Biochemist: The target is an SsgA family sporulation/cell division regulator from Amycolatopsis.

Target sequence: MTTIEFTVHVLVETGQAAVNGRYDAAEPYAISFGFPGADWAISRDMLAEALRDGQAGIGDVRVTARGDLITVGLSSPDGCGWVVFRRDDLAELVSRTFDTVRPGTEGDALDWSAAAEVFPGVSFR

Starting nanobody sequence: EVQLLESGGGLVQAGDSLRLSCAASGRISNIADIGWFRQAPGKEREFVAAINWDNGSTYYADSVKGRFTISRDNAKNTVYLQMNSLKPEDTAIYYCAAFDRYYTPLGSRGIQFDYWGQGTQVTVSS

Predicted starting complex, target first:
Amino acid sequence: MTTIEFTVHVLVETGQAAVNGRYDAAEPYAISFGFPGADWAISRDMLAEALRDGQAGIGDVRVTARGDLITVGLSSPDGCGWVVFRRDDLAELVSRTFDTVRPGTEGDALDWSAAAEVFPGVSFR
Amino acid sequence: EVQLLESGGGLVQAGDSLRLSCAASGRISNIADIGWFRQAPGKEREFVAAINWDNGSTYYADSVKGRFTISRDNAKNTVYLQMNSLKPEDTAIYYCAAFDRYYTPLGSRGIQFDYWGQGTQVTVSS
């Protein structure tokens, strides 16, 4: 099991913050960030698309690139917020995740048995 | 945003074959992996097979390798599960499920498929 642990520096509403996070090869599609107030899992493909195309996301997560800055807009029933990354920091992080689990090979790393589980008390039936 | 509809279930005898279909609709471009899970009465849901939507790579549970084949037809937005040499132990509700490449953050953990169908019953009599 391969896990990347990292720290990135971001700008949030209350100022600059050092954010710890992780990328687990067994959960290859998402990167986990310990933002002030809540942990968020954000799609690495969404971040890669924003780095490539200048914007990405639908619904609760919108990512916009402007110059050297990447803004991630987050919304939930409890409210909304934003986090700003330096482009180079985010690009390096995403590149490290692709070096760990190459695009198109996510299924090789994924724990399919774990993916079958749902939280107790939540049923899709 | 993505809807999944299973079909093809039924009652068959041991040794028979059956093909399940999962038709996807909605925001198809969101799909990363799509596959099949099953749940027998009184048991936990278990993985059966999955296919990557873009490159066609396939993954199988050990219990079905050599007997089941997953395939896709992206022109029809449909995934198939060909089930050969069926056994009574294969009796279950079969669910189609898909991973969203643009996974929306939650304040919680873990691997989970974002979209699930309502299931189709497969019953294999001895």
């Amino acid at each position: 099991m391969t896990t990347i642990e990292f720290t990135v520096h971001v700008l949030v509403e209350t100022g600059q913050a050092a954010v710890n996070g992780r990328y687990d090869a067994a959960e290859p599609y998402a990167i986990s960030f310990g933002f002030p107030g809540a942990d968020w899992a954000i799609s690495r493909d969404m971040l890669a698309e924003a780095l490539r195309d200048g914007q990405a996301g639908i619904g609760d997560v919108r990512v916009t690139a402007r110059g050297d800055l990447i803004t991630v807009g987050l919304s939930s029933p409890d409210g909304c917020g934003w986090v700003v990354f330096r482009r180079d920091d985010l690009a390096e992080l995403v590149s490290r995740t692709f070096d760990t689990v190459r695009p198109g090979t996510e299924g090789d790393a994924l724990d399919w048995s774990a993916a079958a589980e749902v939280f107790p008390g939540v049923s899709f039936r | 945003e993505v809807q999944l509809l299973e079909s093809g279930g039924g009652l068959v005898q041991a040794g028979d074959s059956l093909r399940l279909s999962c038709a996807a609709s909605g925001r198809i471009s969101n799909i990363a992996d799509i596959g099949w899970f099953r749940q027998a009465p009184g048991k936990e849901r278990e993985f059966v097979a999955a296919i990557n939507w873009d490159n066609g790579s396939t993954y199988y549970a050990d219990s079905v390798k050599g007997r089941f084949t997953i395939s896709r037809d992206n022109a029809k937005n449909t995934v198939y599960l060909q089930m050969n040499s069926l056994k009574p132990e294969d009796t279950a509700i079969y669910y189609c499920a898909a991973f969203d490449r643009y996974y929306t953050p939650l304040g919680s953990r873990g691997i989970q498929f974002d979209y699930w169908g309502q299931g189709t019953q497969v019953t294999v009599s001895s």

All the structures and binding effects we discuss are computed rather than measured.

What is the expected outcome of S57K, numbering sequentially? The binder's Ser57, in CDR2, has no steady target contact.

Structural biologist: Binding likely improves, making this variant the current lead. Lys57 forms a salt bridge with target Asp108, which probably explains the gain.

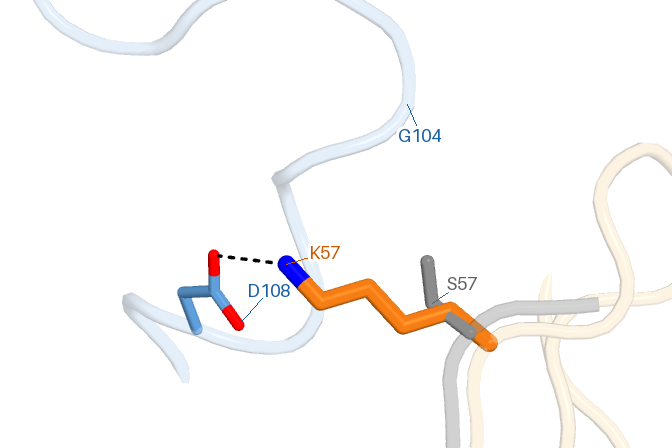
S57K near target Gly104 and Asp108, with the old side chain gray, the new one orange and target residues blue. Throughout, dashed lines are the polar contacts of just the one model drawn; only those that persist from model to model count as bonds in the text.

Biochemist: Phe99 in CDR3 rests against target Tyr29. True or false: F99L would boost affinity.

Structural biologist: False; predicted affinity stays about level, and Phe99 remains. Leucine also meets target Tyr29, suggesting that this contact needs no aromatic ring.

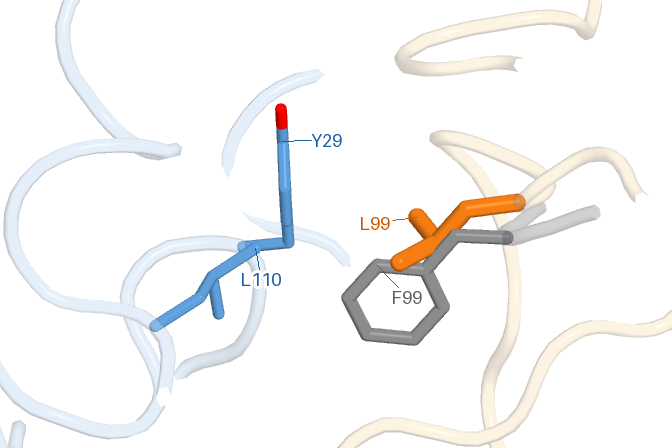
F99L beside target Tyr29 and Leu110.

Biochemist: Do D33V and L106R together weaken or strengthen association? Asp33 in CDR1 hydrogen-bonds to target Tyr29 and touches Trp112; Leu106 in CDR3 contacts target Trp40.

Structural biologist: They strengthen it in the model, and both carry forward. The binder shifts position, with Val33 against target Trp112 and Arg106 lacking a steady partner. Valine may suit that aromatic surface better than a carboxylate, but neither mutation is isolated.

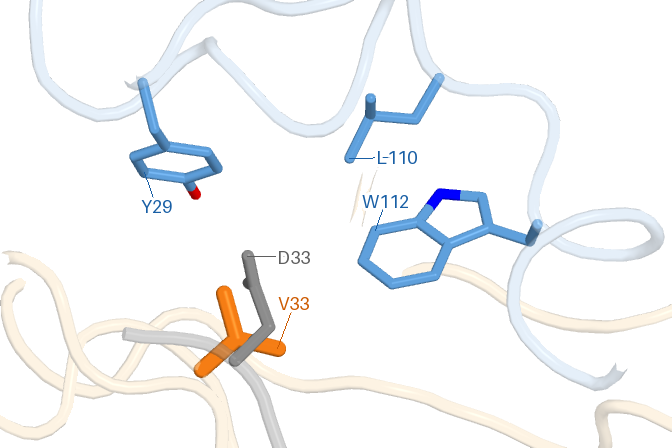
D33V among target Tyr29, Leu110 and Trp112.

Biochemist: What is expected of Y59F with Y115I? Tyr59 in CDR2 lies against target Gly107, Asp108 and Trp112, hydrogen-bonding to Asp108. Binder Tyr115 has no steady contact.

Structural biologist: Binding is likely much impaired, so the lead stands. Phe59 keeps target Gly107 and Trp112 but loses Asp108, while Ile115 stays unengaged. The missing hydroxyl at 59 is a plausible cause, though Y115I could contribute indirectly.

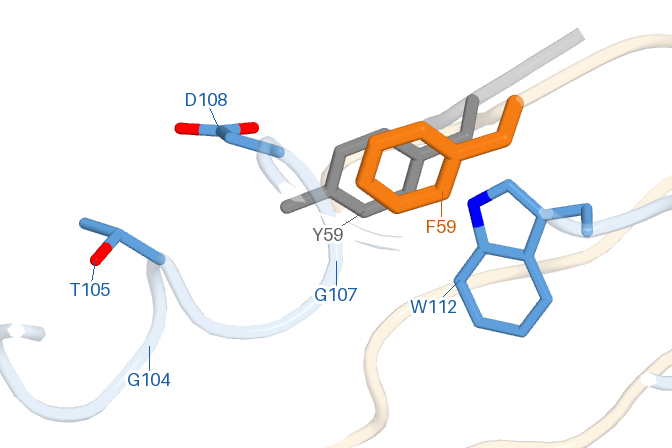
Y59F with target Gly107, Asp108 and Trp112.

Biochemist: In CDR3, Tyr103 grazes target Ser43, and Pro105 sits against target Ala30 and Ala41. True or false: Y103R with P105Y would raise affinity.

Structural biologist: True, predicted affinity rises, and both join the lead. Arg103 makes only glancing contacts, while Tyr105 touches target Ala41 and forms a backbone-to-backbone hydrogen bond with it. Binder Thr104 bonds to target Ser43, and binder Arg106 pairs with target Asp78. Replacing proline supplies a backbone NH that may help engage this strand, although the mutations' effects cannot be separated.

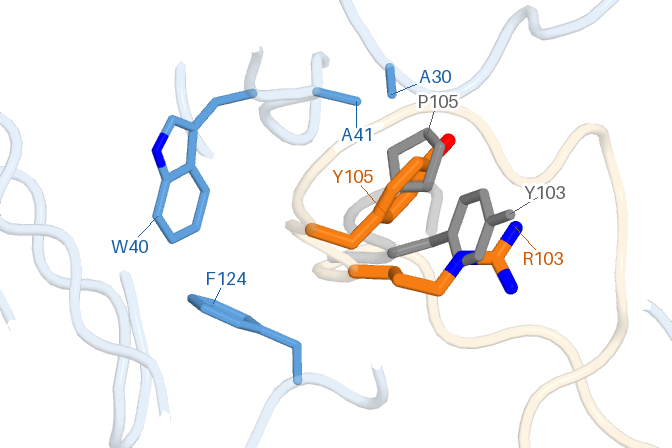
P105Y and Y103R near target Ala30, Trp40 and Ala41, with the old binder laid onto the new pose.

Biochemist: Does Y59L with Y105F weaken or strengthen association? These tyrosines bond to target Asp108 and Ala41, respectively.

Structural biologist: It is predicted to weaken it, so neither is kept. Phe105 preserves the Ala41 contacts, but Leu59 loses the Asp108 bond and only brushes target Leu110 and Trp112. That makes position 59 the likelier cause.

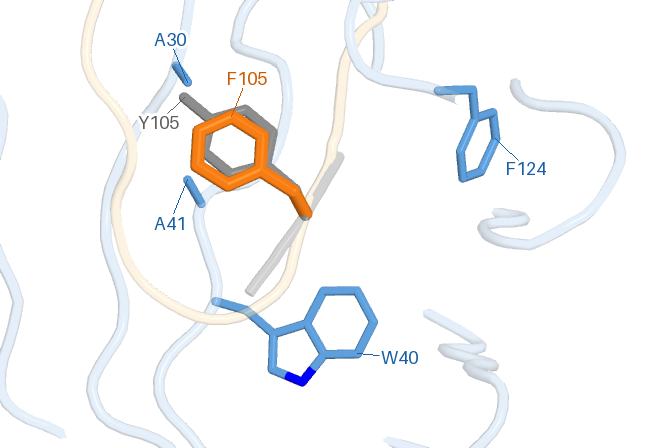
Y105F beside target Ala30, Trp40 and Ala41.

Biochemist: How should G107L with R109K compare with the current lead? In CDR3, Gly107 pairs backbones with target Asp39, and Arg109 skims target Glu27, Phe119 and Phe124.

Structural biologist: Binding is likely far poorer, and both are dropped. Leu107 loses the backbone bond, while Lys109 just reaches target Glu27. Glycine may permit a loop shape that leucine cannot adopt, though R109K could also matter.

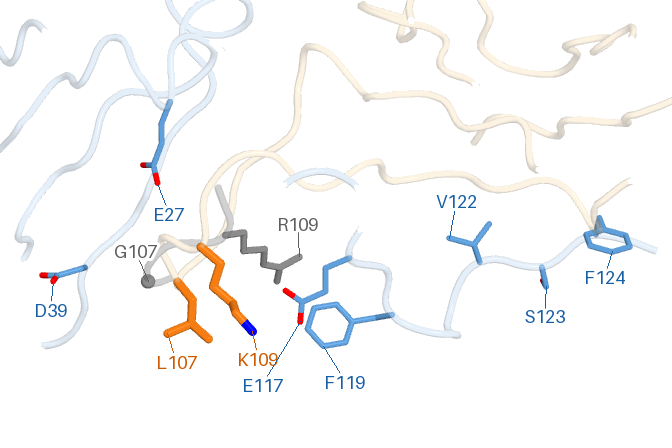
G107L and R109K with target Glu27, Asp39, Phe119 and Phe124.

Biochemist: Thr104 in CDR3 touches target Trp40, Ile42 and Val61 and hydrogen-bonds to the Ser43 backbone. True or false: T104S would boost affinity.

Structural biologist: True, computed affinity goes up, and this becomes the lead. Ser104 keeps all but the Trp40 contact. Perhaps the hydroxyl fits more easily without the neighboring methyl, but no new contact explains the gain.

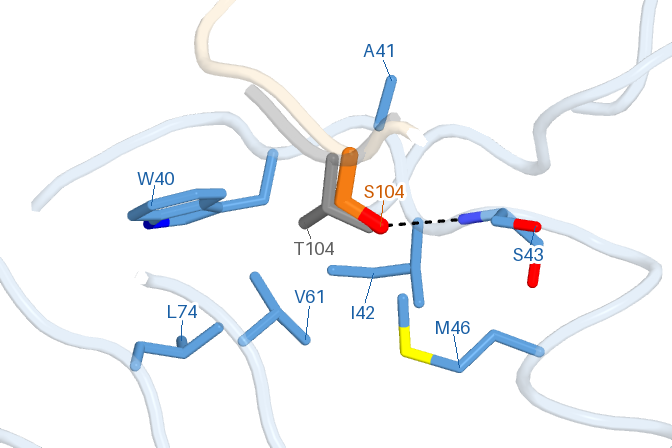
T104S among target Trp40, Ile42, Ser43 and Val61.

Biochemist: Does R103N with S104L weaken or strengthen association? Binder Arg103 grazes target Ser43, whose backbone bonds to binder Ser104.

Structural biologist: It weakens it greatly in the prediction, so the lead stands. Asn103 has no steady contact, Leu104 loses the bond, and binder Tyr105 and Gly107 lose their backbone pairing with the target. A bulky residue at 104 may pry the loop away.

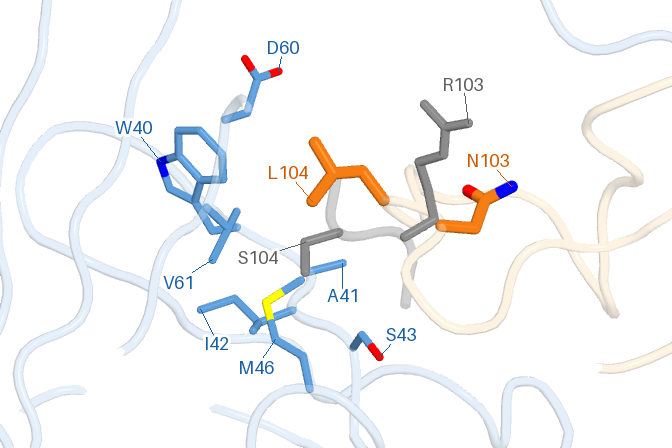
R103N and S104L near target Trp40, Ala41, Ser43 and Val61.

Biochemist: What is expected of Y59R with S108T? Binder Tyr59 contacts target Gly107, Asp108 and Trp112, while Ser108 in CDR3 hydrogen-bonds to target Glu27.

Structural biologist: Binding is likely impaired, and neither stays. Arg59 touches target Trp112 and bonds to the backbones of Asp108 and Leu110, but binder Thr108 and Arg109 lose their bonds to target Glu27. Those losses may outweigh the gains.

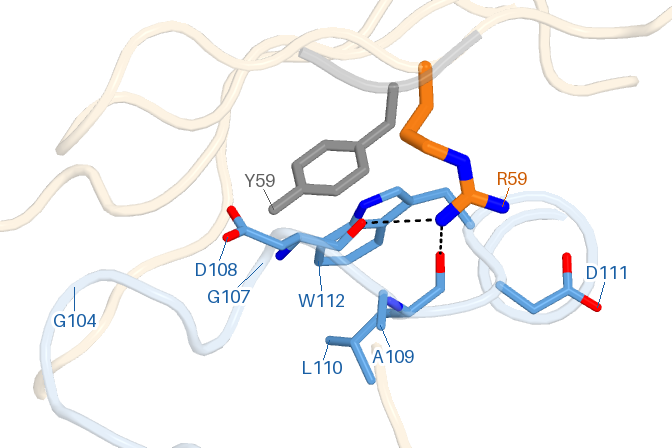
Y59R with target Asp108, Leu110 and Trp112.

Biochemist: Binder Ser104 sits against target Ile42 and Val61, bonded to Ser43. True or false: S104E would raise affinity.

Structural biologist: False; modelled affinity falls, so serine stays. Glu104 retains only target Val61. A long, charged side chain probably fits poorly in this largely nonpolar spot.

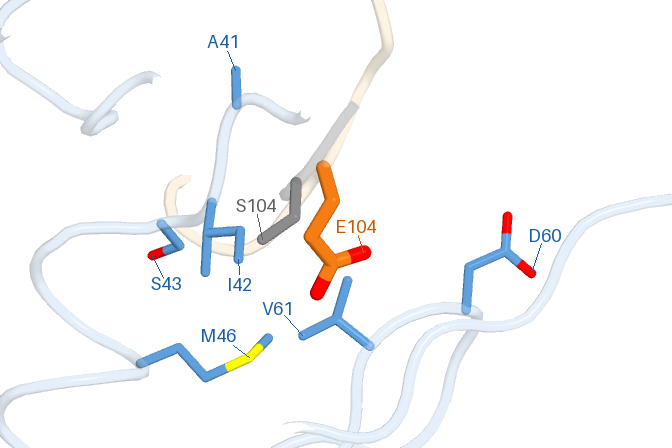
S104E beside target Ile42, Ser43 and Val61.

Biochemist: Does Y59F with F113Q weaken or strengthen association? Binder Tyr59 bonds to target Asp108, and Phe113 in CDR3 rests on target Trp112 and Ala115.

Structural biologist: It is expected to weaken it, leaving the lead unchanged. Phe59 loses the bond, and Gln113 merely brushes target Ala115. Both the missing hydroxyl and the reduced hydrophobic contact could contribute.

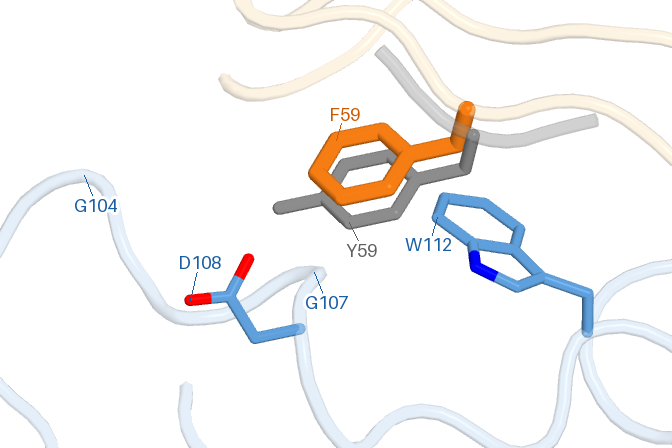
Y59F near target Gly107, Asp108 and Trp112.

Biochemist: How should S108D fare, given that this serine bonds to target Glu27?

Structural biologist: Binding is likely comparable, and Ser108 remains. The aspartate forms a salt bridge with target Arg22 instead, so one polar interaction seems to offset another.

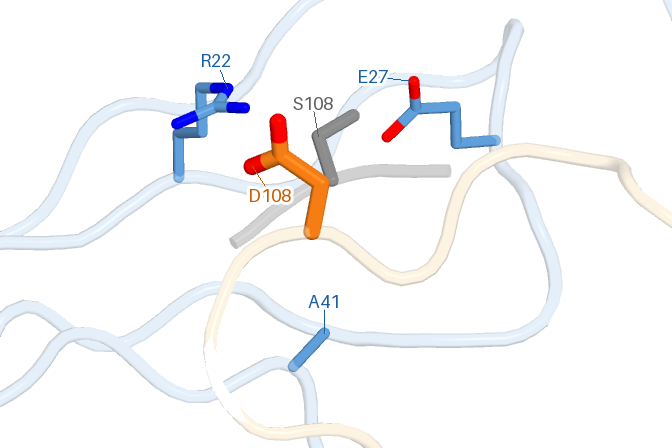
S108D with target Arg22, Glu27 and Ala41.

Biochemist: True or false: F113W, enlarging the ring against target Trp112 and Ala115, would boost affinity.

Structural biologist: False; predicted affinity drops, so Phe113 stays. The new ring keeps target Trp112 but loses Ala115, and several other contacts disappear. Its bulk may disturb the fit.

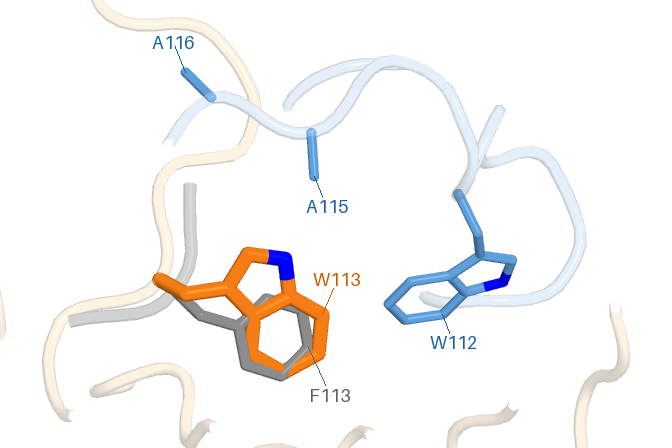
F113W beside target Trp112, Ala115 and Ala116.

Biochemist: Does F99H with Y105M weaken or strengthen association? Binder Phe99 touches target Tyr29; binder Tyr105 now contacts target Ala30 and Ala41 and also bonds to Glu27.

Structural biologist: It weakens it in the model, and both are dropped. His99 still meets target Tyr29, but Met105 keeps only the backbone bond to target Ala41. Losing tyrosine's ring and hydroxyl may be responsible, though histidine's polarity could contribute.

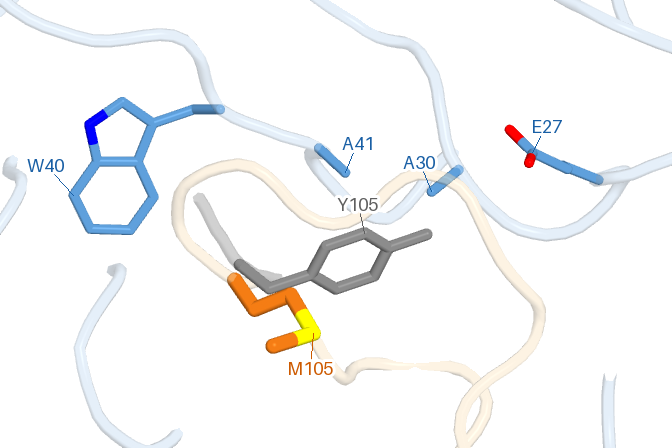
Y105M among target Glu27, Ala30 and Ala41.

Biochemist: What is expected of R101G with Y102M? In CDR3, Arg101 forms a salt bridge with target Asp45 and a backbone bond to Ser43. Its neighbor Tyr102 touches target Asp45 and Met46 and bonds to Glu49.

Structural biologist: Binding is likely similar, so the lead stands. Gly101 preserves the backbone bond and Met102 the packing. The salt bridge and Glu49 bond appear dispensable, or are offset by contacts gained elsewhere.

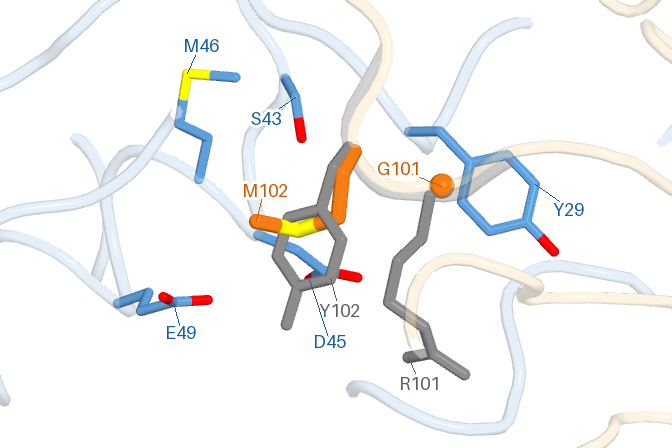
R101G and Y102M near target Ser43, Asp45, Met46 and Glu49.

Biochemist: Asn52 in CDR2 lightly touches target Gly104 and Glu106. True or false: N52D would raise affinity.

Structural biologist: False; computed affinity stays about level, and Asn52 remains. Asp52 sits near the like-charged target Glu106, but the contact may be too loose for repulsion to matter.

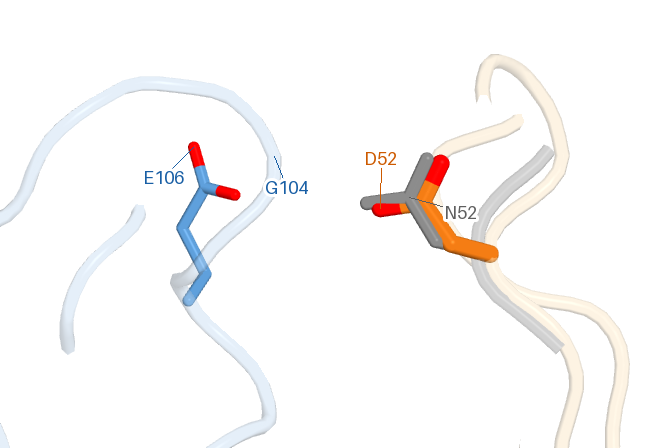
N52D beside target Gly104 and Glu106.

Biochemist: Does K57V with S104G weaken or strengthen association? Binder Lys57 now only grazes target Asp108, while binder Ser104 still engages target Ile42, Ser43 and Val61.

Structural biologist: It is predicted to weaken it sharply, so neither is kept. Both new residues make only faint contacts, and the Ser43 bond and two bonds to target Glu27 vanish. Losing serine may loosen CDR3, though removing the lysine's charge could also hurt.

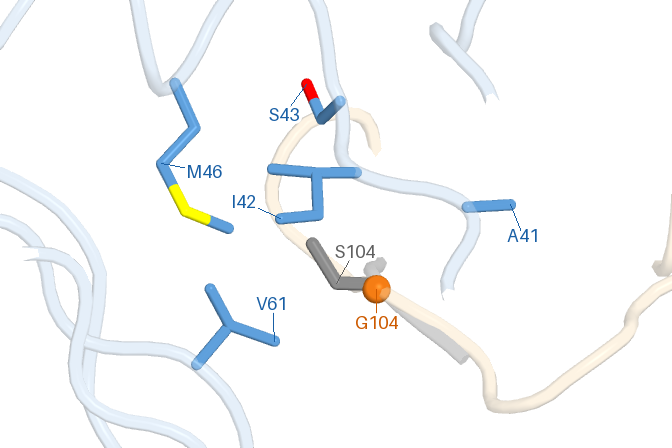
S104G among target Ile42, Ser43, Met46 and Val61.

Biochemist: Which design comes out best overall?

Structural biologist: The one carrying D33V, S57K, Y103R, T104S, P105Y and L106R. It is predicted to bind far better than the starting nanobody, with a confidently modelled interface.

Final sequence: EVQLLESGGGLVQAGDSLRLSCAASGRISNIAVIGWFRQAPGKEREFVAAINWDNGKTYYADSVKGRFTISRDNAKNTVYLQMNSLKPEDTAIYYCAAFDRYRSYRGSRGIQFDYWGQGTQVTVSS

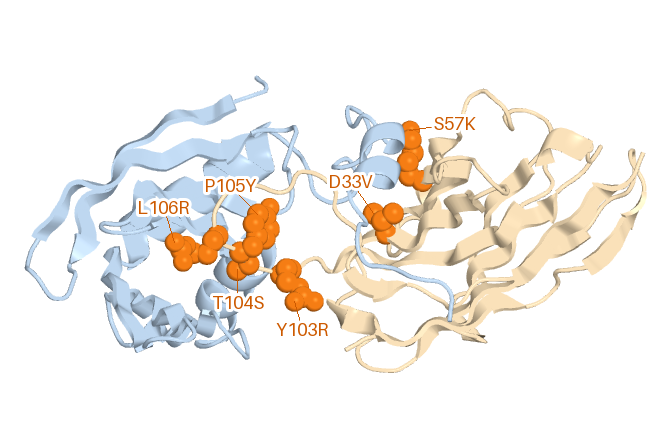
The whole final complex, with the target pale blue, the binder pale orange and side chains that differ from the start as orange spheres.

Biochemist: What does this target want from a binder?

Structural biologist: The predictions favor a CDR3 that pairs backbones with target Asp39 and Ala41 and offers hydrogen bonds to target Glu27. In that loop, they prefer a small hydroxyl-bearing serine at 104, tyrosine at 105 and glycine at 107.

Around target Trp112, they favor hydrophobic contact from binder Val33, Phe47, Ala50 and Phe113. Binder Tyr59 adds both a ring and a hydroxyl there, and lysine at 57 complements target Asp108. The preferences at 33, 59, 105 and 107 rest on paired mutations, so they are less certain.

Binder positions 52, 99, 101, 102 and 108 tolerate some substitutions without predicted gain. The predictions argue against putting leucine, glutamate or glycine at 104, enlarging Phe113 and, more tentatively, replacing binder Tyr59 or Gly107.